# A nanobody against Veillonella ThiS

Our target is the sulfur carrier protein ThiS from Veillonella: MEIIVNGESKLVVSNQLSVILDALGYTGKRFVVELNGVIISKETYTTTVLTAADRLEIVSFVGGG

Our starting binder is this nanobody: DVQLVESGGGLVQPGGSLRLSCAASESNFSLYKMAWYRQGPGEQRELVAVIFASGFEVYADSVKGRFTISRDNAKNMVYLLMSNLRPEDTAVYYCNRNENSPWGQGTQVTVSS

Predicted starting complex, target first:
């Protein structure tokens, strides 16, 4: 299904937020997720289910390179 | 095509304050998170602060407690209030919605005695 991540369409194979975040590379890092204008707490990532055209805004403070 | 115009930079002494402004030409501005980034001499661009569409604010540890991000969706504006400035805050400051969007020219902040 297609969702919108940081303003760009992404094709994902799961509807579970935790799996989607892992596939996008958001693992083991400090990051913040907003789904359709609502901040999602880390404790609910495994129980949050997305549908097509859902909007994710994600930010991570990754150490500089 | 999105355009971003940063302003409000300048020369300030250590401990001083500045307020940066960002004008965004975007019809869906209220749907996006907006962020301030900075790039010091010879350094990579780094994320400084984020304000989400919900109004949720996130800060880099290096600026937490000193900088405040805000937005005005009616005017398509983002602001960064910088207080207790230090020489290491010297950089070109940029606003953007994410790192993949085109960058503006930035606004230079120089903290020096």
């Amino acid at each position: 299904m297609e969702i919108i991540v940081n303003g760009e369409s992404k094709l994902v194979v799961s509807n579970q937020l935790s799996v989607i975040l892992d596939a996008l590379g958001y693992t083991g890092k400090r990051f913040v997720v907003e789904l359709n204008g609502v901040i999602i707490s880390k404790e609910t990532y495994t129980t949050t289910v997305l549908t097509a055209a859902d909007r994710l805004e994600i930010v991570s403070f990754v150490g500089g390179g | 095509d999105v355009q971003l115009v940063e302003s409000g930079g300048g020369l300030v002494q250590p401990g001083g304050s500045l307020r940066l402004s960002c004008a965004a030409s975007e019809s869906n501005f209220s749907l996006y998170k907006m962020a301030w980034y900075r790039q010091g001499p010879g350094e990579q661009r780094e994320l400084v602060a984020v304000i989400f569409a919900s109004g949720f604010e996130v800060y880099a540890d290096s600026v937490k407690g000193r900088f405040t991000i805000s937005r005005d969706n009616a005017k398509n504006m983002v602001y960064l209030l910088m207080s207790n400035l230090r020489p290491e805050d010297t950089a070109v400051y940029y606003c953007n919605r994410n790192e993949n969007s085109p960058w503006g020219q930035g606004t230079q902040v120089t903290v020096s005695s």

The site is a set of strands and loops where the target's hydrophobic V32, I39, V59 and F61 lie alongside its acidic E34 and E57 and polar N6. The binder's CDR2 covers the hydrophobic patch, while CDR1 and CDR3 reach toward N6. We number each chain sequentially, without an antibody scheme.

All structures and binding effects here are model predictions, and experiments might disagree. Each mutant is built on the best design so far, which we call the reference.

## Around target N6 and E57

We begin with N98→H in CDR3, where the asparagine hydrogen-bonds to the backbone of target N6. With this swap, binding is expected to stay about level, so we keep the reference. Histidine rests against N6 instead, apparently an even trade.

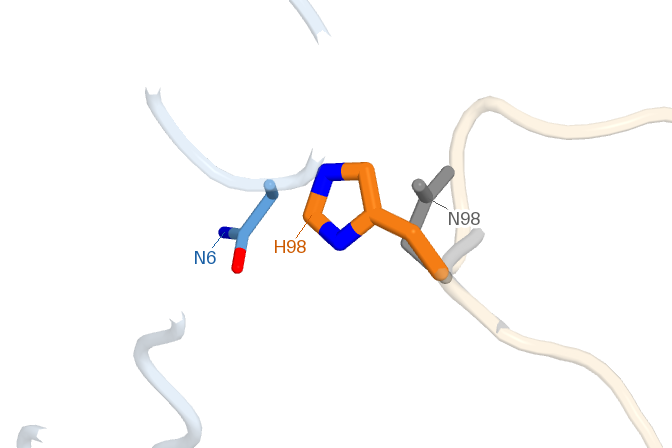
N98→H beside target N6, with the old side chain gray, the new one orange and target residues blue. Only one of the repeated predictions is pictured each time, with dashes for its possible hydrogen bonds; the text counts only contacts that most of the models share.

Next comes K33→T/A53→Y/F56→L. In CDR1, K33 hydrogen-bonds to target N6 and forms a salt bridge with E57. In CDR2, A53 grazes target E34 and F56 lies on V32 and I39. The model expects diminished binding. T33 hydrogen-bonds to target E57 but loses the salt bridge and N6, Y53 reaches G37, R55 and E57, and L56 leaves V32 for V38. The binder shifts, weakening its hold on target F61, and we cannot single out one swap as the cause.

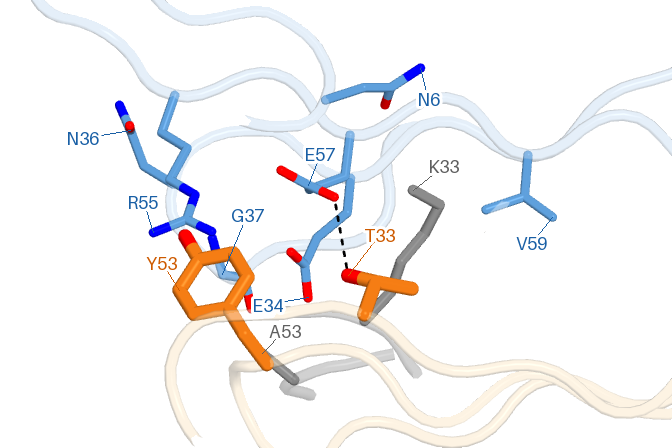
K33→T and A53→Y, with target residues including N6, E34, G37, R55 and E57.

Now take Y32→R/F56→Y/N98→H. Y32 in CDR1 only brushes target R55 and E57, F56 covers V32 and I39, and N98 bonds to N6. Together the swaps shift predicted binding favorably, and this mutant becomes the reference. R32 forms a salt bridge with target E57 and a hydrogen bond to the N6 backbone, Y56 keeps the old ring's partners, and H98 rests on N6. A positive charge plausibly suits this acidic spot, although the arginine is never tested alone.

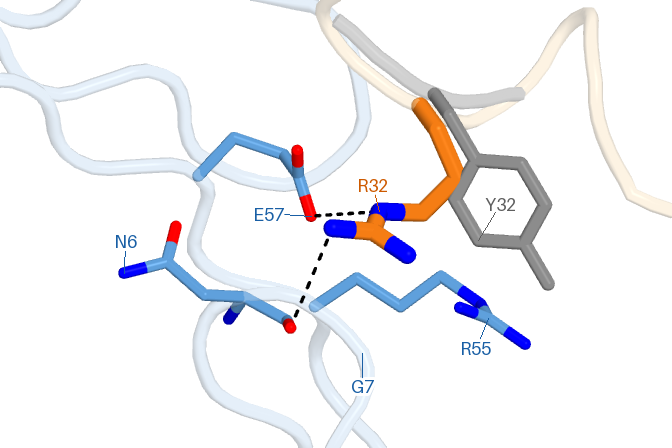
Y32→R with target N6, G7, R55 and E57.

H98→L replaces the ring now resting on target N6. Binding is expected to fall sharply. Leucine turns to target V59, and although binder E99 and N100 pick up hydrogen bonds to target N6 and E8, these seem not to compensate. Position 98 may need a polar side chain that stays with N6, as asparagine and histidine both do.

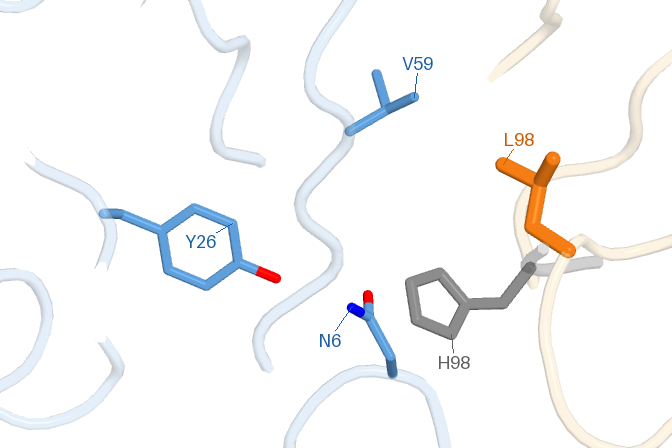
H98→L with target N6, Y26 and V59.

Next door we try E99→L, where the glutamate has no lasting contact with the target. The model expects essentially unaltered binding, and the reference stands. Leucine finds no partner either, so removing the negative charge seems to accomplish little by itself.

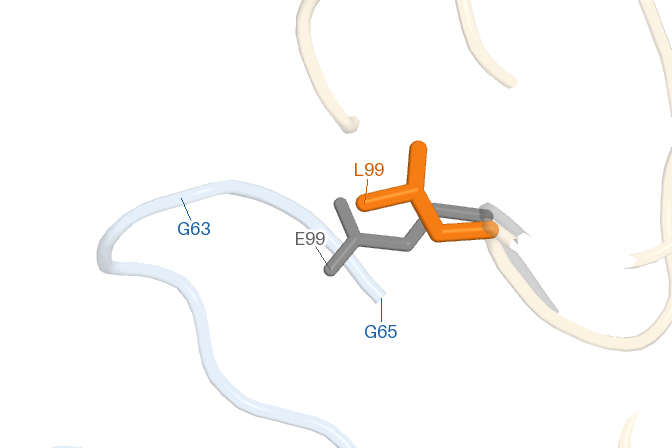
E99→L with target G63 and G65.

## The CDR2 patch and neighboring loops

F52→Y alters a CDR2 ring that sits among target V32, E34, I39, E57 and V59. This swap is predicted to shift binding very unfavorably. Yet tyrosine keeps all those neighbors and adds a hydrogen bond to the backbone of target V32. The contacts do not explain the loss, though burying a hydroxyl in a snug site may cost more than the bond repays.

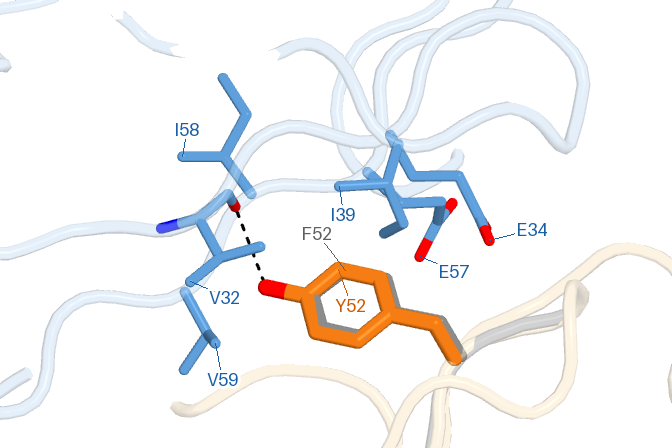
F52→Y among target V32, E34, I39, E57, I58 and V59.

Consider K33→S/Y56→R/E99→Q. K33 bonds to target N6 and E57 and lies along I58 and V59, Y56 covers V32 and I39, and E99 is free. Here we expect a steep decrease in binding. S33 retains only a hydrogen bond to target E57, R56 gives up V32 and bonds to the G37 backbone, and Q99 reaches Y26. The binder moves, and its R32 also loses the salt bridge to target E57. Both mutants that shorten K33 dislodge the pose, suggesting an anchor, but both also change position 56.

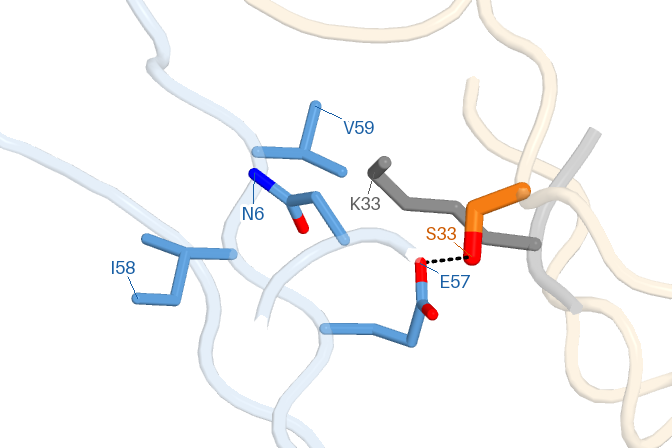
K33→S with target N6, E57, I58 and V59.

S101→G trims a CDR3 serine that has no stable target contact. The model expects improved binding, and we carry the glycine forward. It makes no steady contact either, so the interface offers no explanation. Perhaps its backbone freedom lets the loop settle more comfortably.

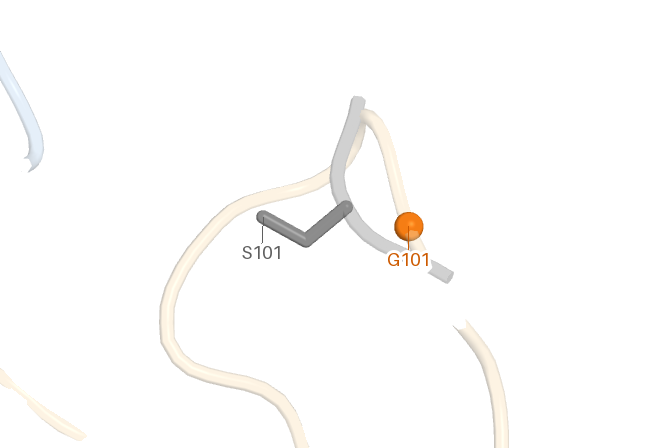
S101→G, with no target residue near enough to be drawn.

With F52→H, we return to the ring nestled among target V32, E34, I39, E57 and V59. The swap pushes predicted binding far down. No reliable pose emerges, so we have no new contacts to read. A smaller, more polar ring may be a poor match for the valines and isoleucine.

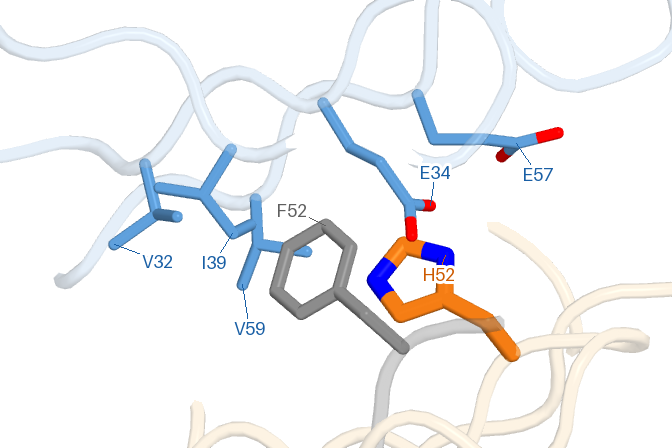
F52→H with target V32, E34, I39, E57 and V59.

In N28→A/F52→T/S54→L, N28 of CDR1 barely reaches target R55, F52 fills the hydrophobic patch, and S54 hydrogen-bonds to target E34. Binding is expected to drop far below the reference. Again the model cannot place the binder with confidence. Threonine lacks the ring's bulk and leucine lacks the serine's hydroxyl, so either could contribute.

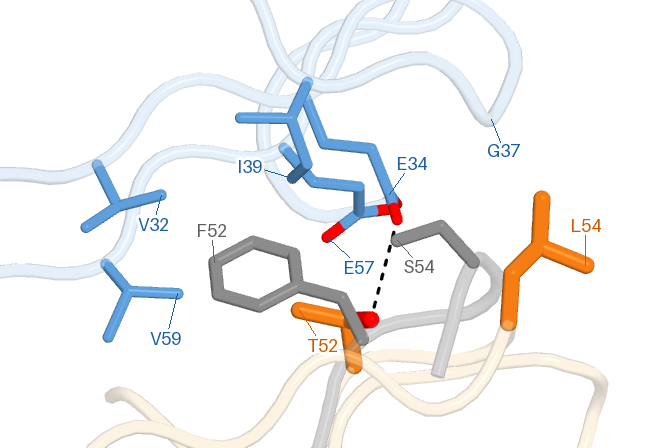
F52→T and S54→L with target V32, E34, G37, I39, E57 and V59.

## From target R55 to F61 and the tail

L31→R changes a CDR1 leucine that skims target R55 and E57. The model expects much the same binding, so leucine stays. The arginine ends up near the like charge of target R55, though a flexible side chain at the rim can probably avoid much of the repulsion.

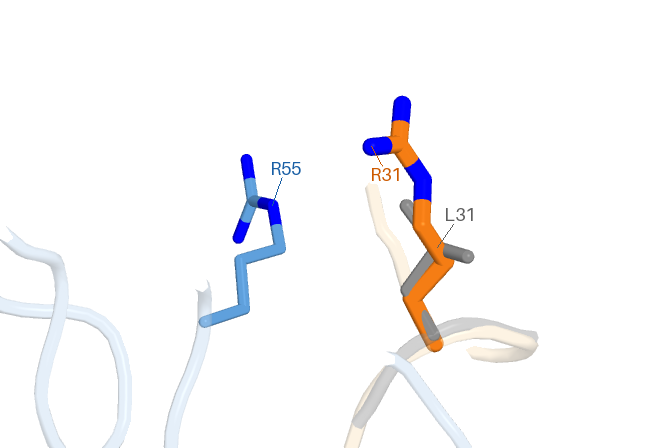
L31→R beside target R55.

Now we try V50→L/V58→Y/H98→Y. V50 touches target V59 and F61, V58 touches F61, and H98 touches N6. Placed in the reference, these swaps set predicted binding back severely. Y58 still meets target F61, but L50 and framework residues L47 and A60 all lose it, perhaps through crowding. Y98 leaves target N6 for V59, just as leucine did, though we cannot divide the blame here.

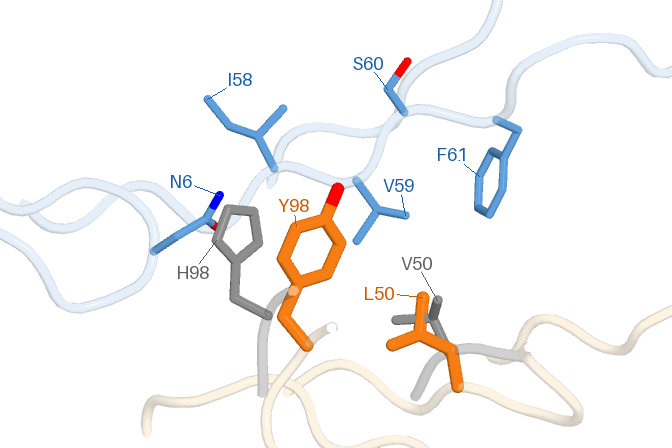
H98→Y and V50→L with target N6, I58, V59, S60 and F61.

Y59→H replaces a CDR2 tyrosine that only glances off target F61. Binding is expected to hold roughly level, and we keep the tyrosine. Histidine makes no steady contact, suggesting that the original touch contributes little.

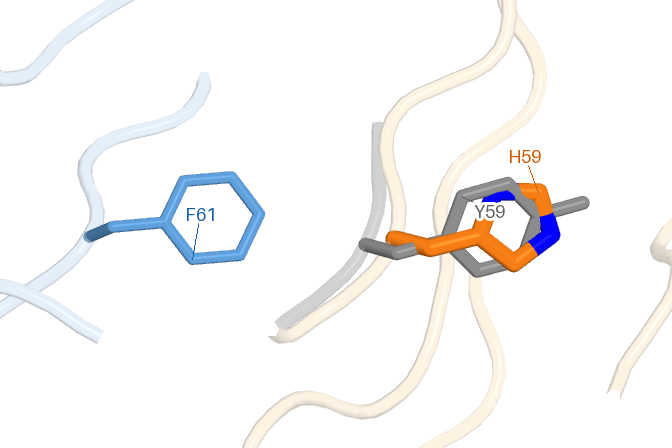
Y59→H near target F61.

E99→K reverses the charge of the CDR3 glutamate, which still lacks a steady partner. The model expects stronger binding, and this becomes our reference. Lysine hydrogen-bonds to the backbone of target G63 and lies against G65, which binder L47 now touches too. A glycine tail leaves its backbone carbonyls exposed, so a long side chain ending in a positive donor may offer what neither glutamate nor leucine can.

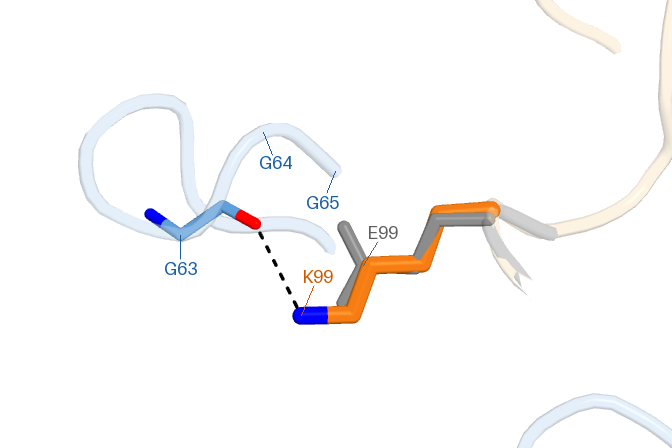
E99→K with target G63, G64 and G65.

## Across the CDRs

In L31→H/F52→H/Y59→F, L31 now leans on target R55, F52 occupies its usual patch, and Y59 brushes target F61. The combination moves predicted binding strongly in the unfavorable direction. The model finds no dependable pose, as with F52→H alone, so that swap could be enough to account for it.

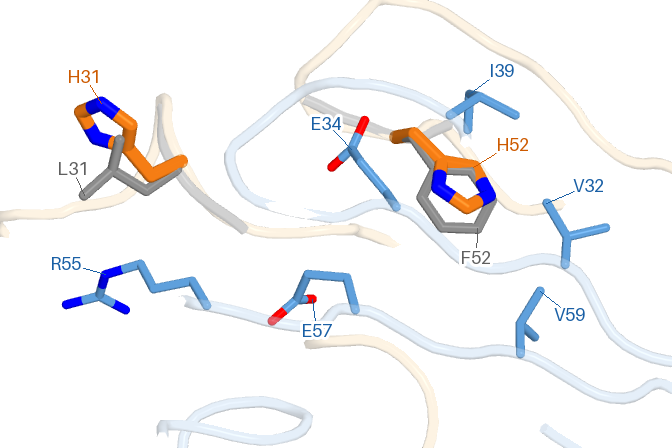
F52→H and L31→H laid onto the reference pose, with target V32, E34, I39, R55, E57 and V59.

We turn to F52→L/Y59→I/K99→L. F52 spans the patch from target V32 to V59, Y59 skims F61, and K99 holds G63 and G65. Binding is expected to decrease greatly. L52 touches only target E34, I59 still skims F61, and L99 lets go of the tail. Binder R32 also loses target N6 and E57. Leucine may be unable to cover what a flat ring covers, but the loss of lysine confounds the comparison.

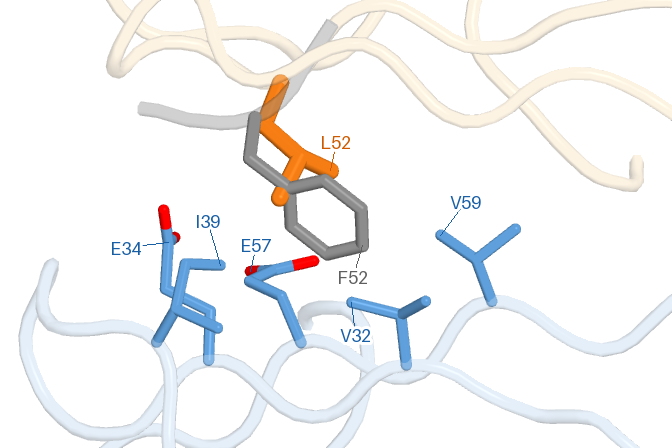
F52→L with target V32, E34, I39, E57 and V59.

## What ThiS asks of a binder

The best design carries Y32→R/F56→Y/N98→H/E99→K/S101→G. It is predicted to bind far better than the start, with a confidently modelled interface.

Its sequence is: DVQLVESGGGLVQPGGSLRLSCAASESNFSLRKMAWYRQGPGEQRELVAVIFASGYEVYADSVKGRFTISRDNAKNMVYLLMSNLRPEDTAVYYCNRHKNGPWGQGTQVTVSS

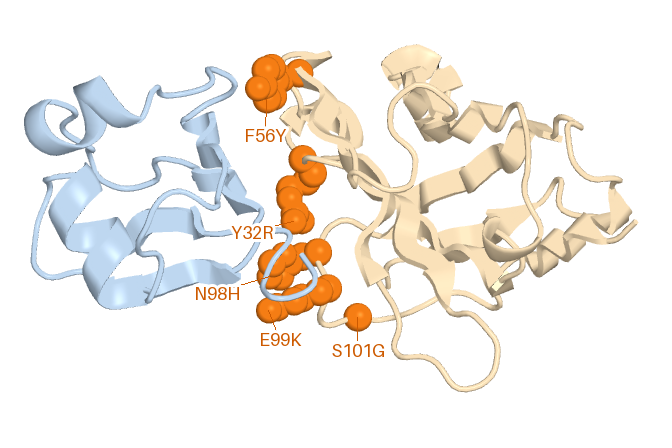
The final complex, with the target pale blue, the binder pale orange and the side chains that differ from the start as orange spheres.

The predictions favor phenylalanine at binder position 52, against target V32, I39 and V59. Around it, the favored designs keep an aromatic ring at 56, serine at 54 to bond with target E34, and compact valines at 50 and 58, with L47 and A60 helping to enclose target F61.

On the polar side, they favor long, positive side chains at binder 32 and 33, facing target E57 and N6, and histidine or asparagine at 98 beside N6. Lysine at 99 reaches the target's glycine tail, and glycine at 101 seems to help indirectly. Binder positions 31 and 59 appear more forgiving.

The predictions argue against replacing the binder's F52, even with tyrosine, and against pulling residue 98 away from target N6. Less certainly, since these swaps come only in combinations, they also discourage shortening K33 and adding bulk around target F61.